# A minibinder interface with a DMP19 domain-containing protein

The target is a DNA mimic protein DMP19 C-terminal domain-containing protein from an unclassified Bacillus, possibly represented by just one domain.

Target sequence: MKNKAKRNDAPNRDEIWNTVLATLTITEDLEDNPTLRESSILFYYYAELESGGHEAWLNWLSEDIAQAGIDNYLNELTDILKKIGADSYAEILYTYGKDMWELHLALENSGKGEKRFYEIIHKADAAYYKLDGNLQLLIEDYFVENYSQLVGEN

Starting minibinder: QEASDKFRERLAKLLREALESSNFEEAVSSLMSPVASLSDGNEDADEFLKALRHFDRAVKFTRDPRSVIDIAEDFADRYESYFEEIDRLAEDD

In silico complex, binder last:
Amino acid sequence: MKNKAKRNDAPNRDEIWNTVLATLTITEDLEDNPTLRESSILFYYYAELESGGHEAWLNWLSEDIAQAGIDNYLNELTDILKKIGADSYAEILYTYGKDMWELHLALENSGKGEKRFYEIIHKADAAYYKLDGNLQLLIEDYFVENYSQLVGEN
Amino acid sequence: QEASDKFRERLAKLLREALESSNFEEAVSSLMSPVASLSDGNEDADEFLKALRHFDRAVKFTRDPRSVIDIAEDFADRYESYFEEIDRLAEDD
Repeated sequence: MKNKAKRNDAPNRDEIWNTVLATLTITEDLEDNPTLRESSILFYYYAELESGGHEAWLNWLSEDIAQAGIDNYLNELTDILKKIGADSYAEILYTYGKDMWELHLALENSGKGEKRFYEIIHKADAAYYKLDGNLQLLIEDYFVENYSQLVGEN
Repeated sequence: QEASDKFRERLAKLLREALESSNFEEAVSSLMSPVASLSDGNEDADEFLKALRHFDRAVKFTRDPRSVIDIAEDFADRYESYFEEIDRLAEDD
């Protein structure tokens, strides 16, 4: 007789969110799981934007961006954002992303361009804050849709 | 060196104290400076600093801070063994 409640076997959305965040923290090699890699790129963009804006994102992701190259990194991030329905967020990166990176490098390497860097950063951040705040929900939906691939498959 | 053994023990203790702290976010954030003092261009130490940042973000954005207690314990254990490996590699250099 099949008597088990499906609720005992299925995590709710908050549990899924917490589990994916934990999985991202402990996983060292994301290349073996493309969906987890996409989740990592997506979540850390969101997390840095909620903490210190695009400046924090550039500071903390700078090695990842430099290794991939700015064009490759932005293409990957914007493709993921569009895939989850975050087209308005992708437009911010289309508009400002390369300029922000180049000015970040100029500021870090030679101390030049500080005023223009913060002008671009503030415009990108303002565009982010004007959106309806749905990015977290879109990320959560993506985690829910892909949960078995993120934590259950391997 | 021998000083790194003491540092690893201190860091594992700090992570375990963070598990018992009512202020997880502050406790985890205070680990960034000790780890940075060990990072002198060693690629493994840089990866560990990145991992600590990722942990800080997980603690900050989780919907239940207590859901990450096992992660913090695993991180403390991994952190200790990670520095053991760094010390071993430095001796072989």

Every structure and binding outcome here comes from computation rather than experiment.

## The third helix and its following loop

R53P+F61E gives a large predicted loss against the starting design, the first incumbent. On the binder's third helix, Arg53 pairs with target Glu48 and lies against Trp60. Binder Phe61 nestles among target Phe43, Tyr46, Ala47 and Glu50, with a backbone hydrogen bond to Trp17. The variant cannot be placed reliably, plausibly because proline disrupts the helix and glutamate suits a largely nonpolar site poorly.

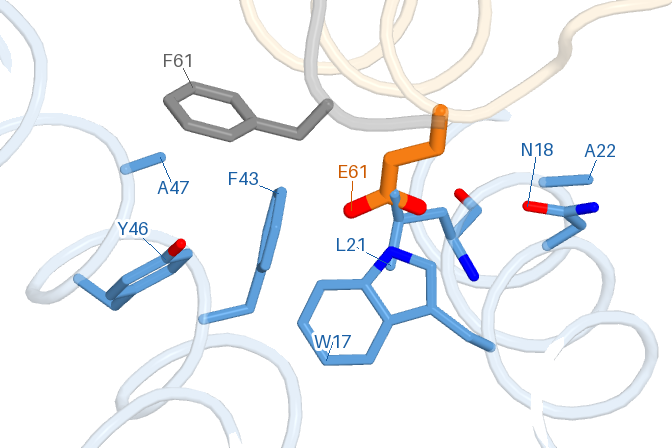
F61E, overlaid on the earlier pose near target Trp17, Phe43 and Tyr46, with the old side chain gray, the new one orange and target residues blue. Each close-up shows one of several predicted models, with close polar atoms joined by dashes; the text goes by what most predictions agree on, which may be fewer bonds.

R53D+F55K also ranks far lower, and its binding mode is uncertain. Aspartate replaces the partner of target Glu48 with a like charge, while lysine replaces the ring resting on target Thr25. Either could be responsible.

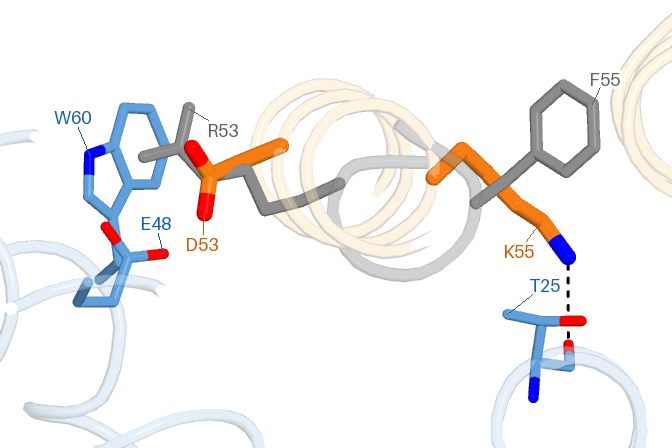
R53D+F55K with target Thr25, Glu48 and Trp60.

With F61Y+R63N, the modelled interface deteriorates sharply, again leaving no dependable placement. Binder Arg63, in the loop after the third helix, forms salt bridges with target Asp14 and Glu140, which neutral asparagine cannot reproduce. Tyrosine's hydroxyl may also crowd the site that binder Phe61 fills.

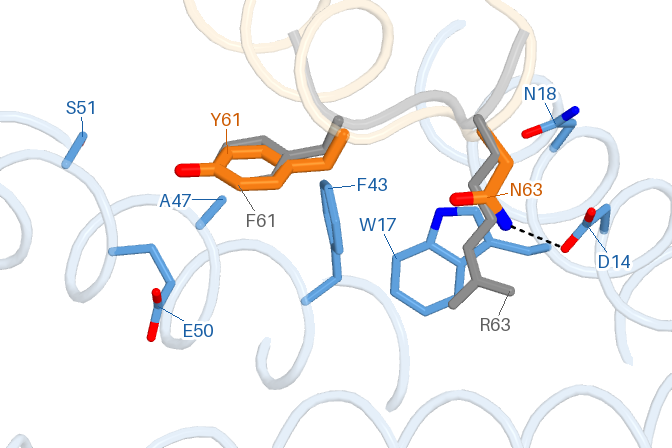
F61Y+R63N with target Asp14, Trp17 and Phe43.

## Around target Thr25, Tyr44 and Trp60

H54K+Y79F brings a predicted gain and becomes the incumbent. Binder His54 rests on target Tyr44, whereas the longer, flexible lysine also reaches Thr25, a contact binder Phe55 gives up. Position 79, on the binder's fourth helix, has no lasting contact either way. Lysine's reach may help, but its effect is not isolated.

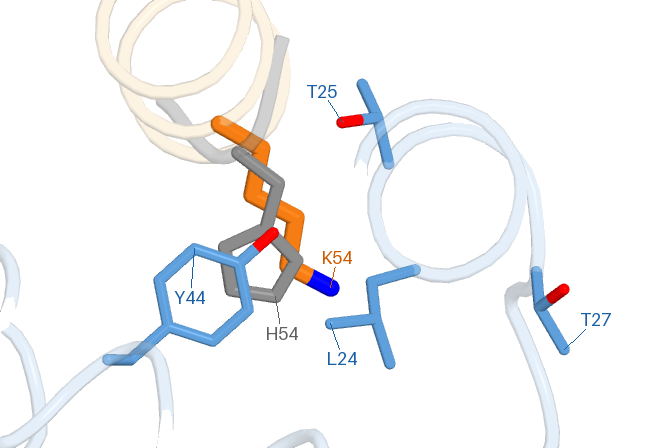
H54K with target Thr25 and Tyr44.

A27P+K50R leaves the ranking essentially unchanged and is not kept. Binder position 27 stays off the target, and position 50 trades a salt bridge with target Glu63 for simple packing. Binder Arg57 gains a hydrogen bond to target Ser51 but loses its bridge to Glu48, while binder Lys54 leaves Thr25.

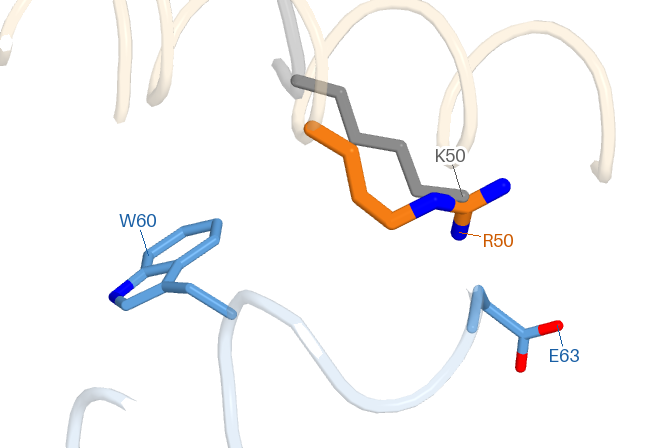
K50R with target Trp60 and Glu63.

L38I+A51K+F55L+R57H is expected to be a stronger binder, and all four changes carry forward. Binder Lys51 adds a salt bridge to target Glu28, and Leu55 settles against target Thr25, which phenylalanine was only grazing. Binder His57 replaces arginine's bridge to target Glu48 with a hydrogen bond, retains Tyr44 and Ala47, and adds Phe43. A compact polar ring seems suited to this mixed aromatic and acidic surface, though the credit cannot be divided. Binder Ile38 makes no steady contact.

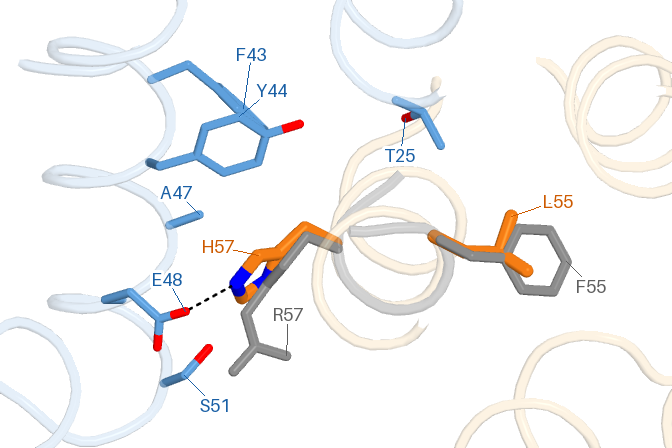
R57H+F55L with target Thr25, Phe43, Tyr44 and Glu48.

L49V+K54Y ranks lower than the new incumbent. Binder positions 49 and 54 still meet target Trp60 and Tyr44 respectively, and binder Lys50 switches its bridge from target Glu63 to Asp64. These similar contacts do not explain the loss.

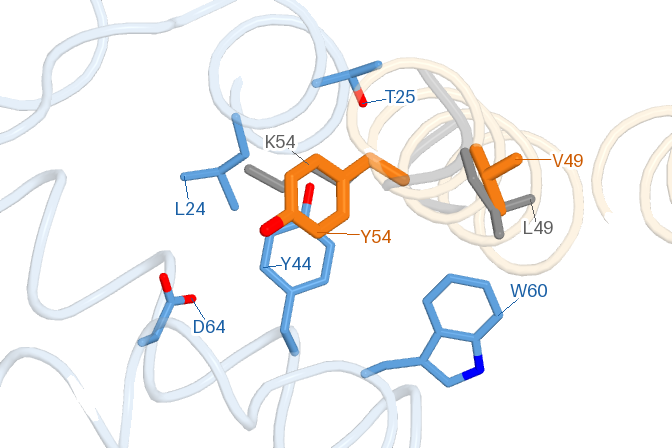
K54Y+L49V with target Tyr44 and Trp60.

The modelled interaction gets much weaker with K54I+H57Y. Binder Ile54 touches target Thr25 and Tyr44. Binder Tyr57 keeps the hydrogen bond to target Glu48 and adds one to Ser51, but leaves Tyr44. The larger ring may fit less well, or the missing lysine may matter; added contacts do not guarantee a gain.

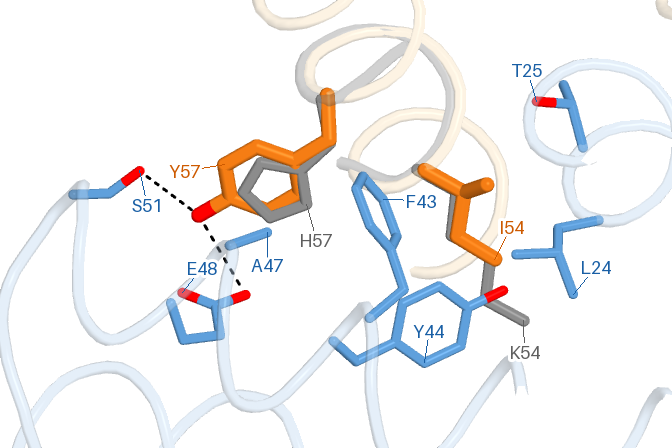
H57Y+K54I with target Tyr44, Glu48 and Ser51.

K50R+R78Y yields a predicted gain and takes over as incumbent. Binder Arg50 only brushes target Glu63, Tyr78 gives up arginine's packing and hydrogen bond to target Ile26, and binder Leu55 leaves Thr25. These losses offer no explanation. K50R's earlier neutral showing points tentatively to position 78, although it had a different partner and background then.

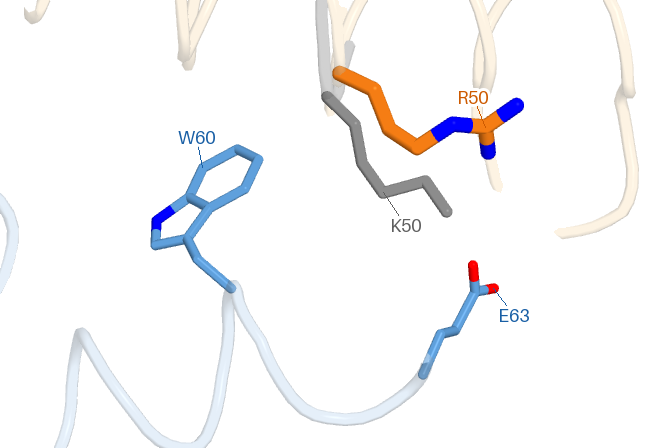
K50R beside target Trp60 and Glu63.

## Around target Trp17 and Asn18

L49M+F61H+R63F+F75D produces a large predicted loss. Binder Met49 retains target Trp60, but the smaller, more polar His61 loses target Ala47 and Glu50. Binder Phe63 still covers target Trp17 yet cannot form salt bridges, and Asp75 abandons phenylalanine's contact with target Thr25. Both lost packing and lost charge pairing probably contribute.

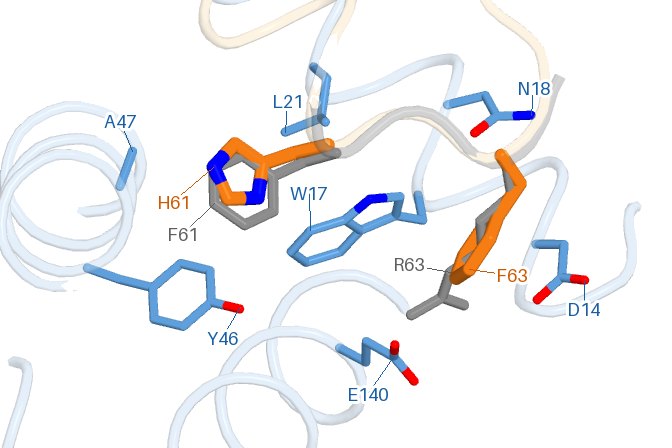
F61H+R63F with target Asp14, Trp17, Tyr46 and Glu140.

K54L+A58Y+R63V+D64N is expected to be a much weaker binder. Binder Val63 forfeits the bridges to target Asp14 and Glu140, Leu54 loses target Thr25, and Asn64 remains peripheral. Binder Tyr58 reaches target Leu21 and Ala22, but its bulk may displace binder Ile71, which leaves Ala22 and Thr25. Binder Thr62 also loses its hydrogen bond to target Asn18.

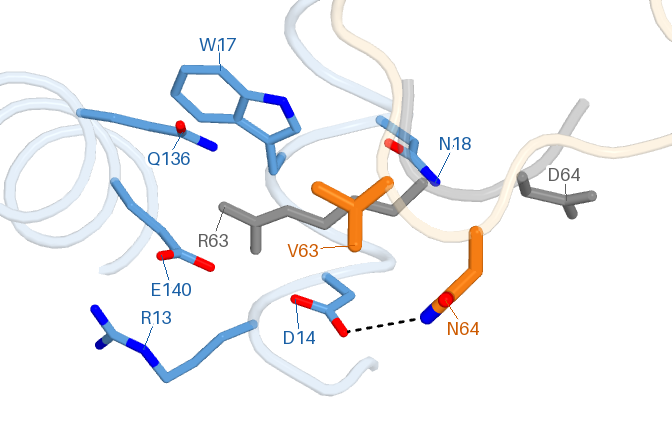
R63V+D64N with target Asp14, Trp17, Asn18 and Glu140.

K54N+K60R+A90L+D93Q ranks far below the incumbent. Binder Arg60 gains a hydrogen bond to target Ser51, and positions 90 and 93, at the binder's end, stay clear of the target. The shorter Asn54 keeps target Tyr44 but not Thr25. Every variant replacing binder Lys54 has ranked lower, suggesting that its flexibility or charge matters, though other changes always accompany its removal.

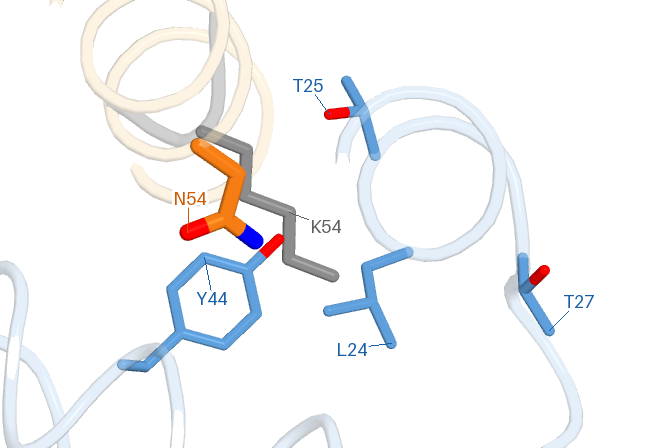
K54N with target Thr25 and Tyr44.

The modelled interface deteriorates with D56E+T62A. Binder position 56 has no steady contact before or after. Binder Ala62 lacks the hydroxyl available to threonine, and the hydrogen bond to target Asn18 disappears. That is the likelier cause, despite binder Ser67 now touching Asn18.

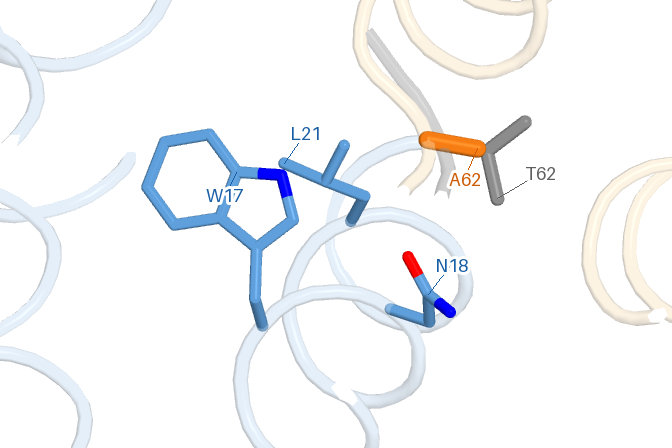
T62A with target Trp17, Asn18 and Leu21.

## The edge near target Ile26 and Glu28

L15I+Y78A strengthens the modelled interaction and becomes the incumbent. Position 15, on the binder's first helix, stays away from the target, but Ala78 packs against target Ile26 where tyrosine made no lasting contact. Binder Arg50 now rests on target Trp60 and Glu63, and Leu55 regains Thr25 as binder Lys54 and Ile71 leave it. The small side chain may allow a better seating.

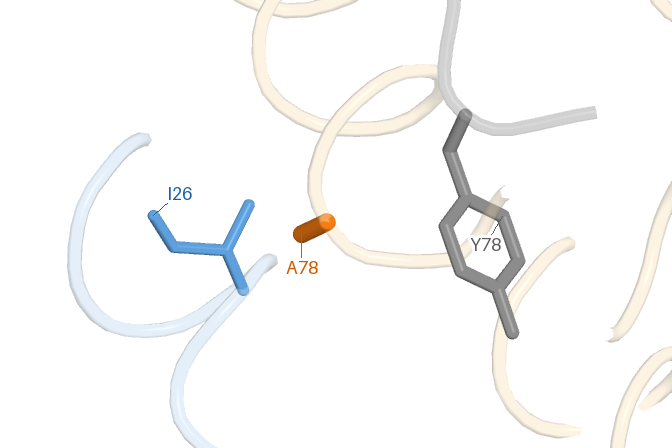
Y78A beside target Ile26, with the old binder overlaid on the new pose.

R50Y+K51L+D74I+Y82F incurs a large predicted loss. Binder Tyr50 exchanges packing on target Trp60 and Glu63 for a hydrogen bond to Asp64, and Leu51 cannot keep the bridge to target Glu28. Binder positions 74 and 82 lose their faint contacts, while Ala78 and Phe79 leave target Ile26. Removing two positive charges opposite acidic residues is a plausible cause.

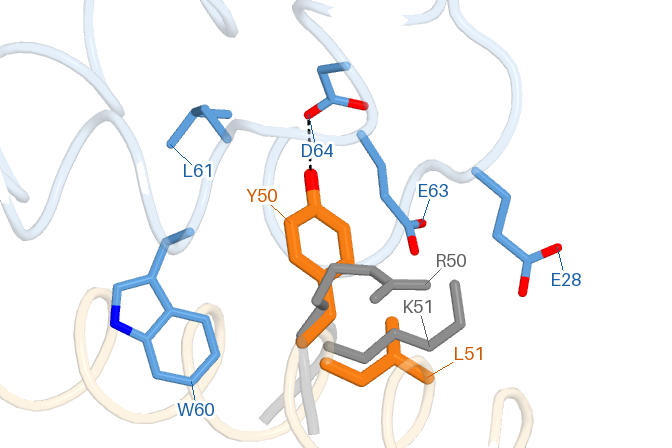
R50Y+K51L with target Glu28, Trp60, Glu63 and Asp64.

A3P+E47K ranks far lower. Binder Glu47 lies near the like-charged target Glu28, yet lysine forms no bridge in its place. Pro3, in the binder's opening loop, is off the interface, and binder Phe75 loses target Thr25. The contacts do not account for so large a drop.

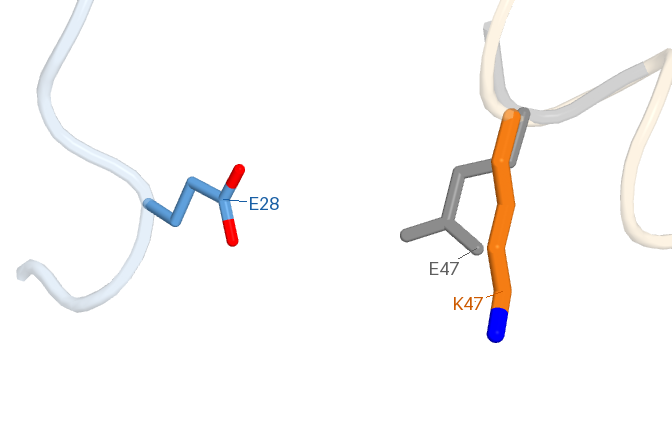
E47K with target Glu28.

## The whole interface

The best design overall is the incumbent established by L15I+Y78A. It ranks far above the start, has a confidently predicted interface, and carries L15I+L38I+K50R+A51K+H54K+F55L+R57H+R78A+Y79F.

Final minibinder: QEASDKFRERLAKLIREALESSNFEEAVSSLMSPVASISDGNEDADEFLRKLRKLDHAVKFTRDPRSVIDIAEDFADAFESYFEEIDRLAEDD

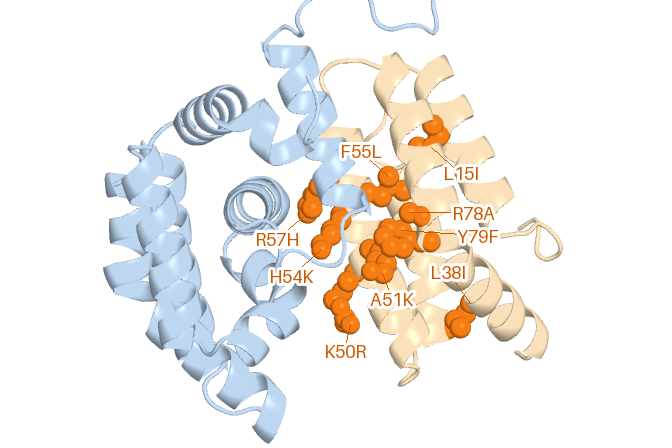
The final complex, with the target pale blue, the binder pale orange and side chains that differ from the start as orange spheres.

The predictions favor a binder that combines nonpolar packing with well-placed positive charges, though all the evidence comes from grouped changes. Its core is Phe61 against target Phe43, Tyr46 and Ala47, with a compact, hydrogen-bonding His57 by target Glu48 and a flexible Lys54 on target Tyr44. Binder Arg63 pairs with target Asp14 and Glu140, Arg53 with Glu48, and Lys51 with Glu28, while binder Thr62 hydrogen-bonds to target Asn18.

Around this core, the models favor binder Leu49 and Arg50 on target Trp60, nonpolar Leu55 and Phe75 on Thr25, and a small residue at binder position 78 beside Ile26. They argue against proline or aspartate at binder position 53, more polar residues at 61, neutral residues at 63 and tyrosine at 57 or 58. Nor do they reward added positive charge everywhere, as the variant containing E47K shows.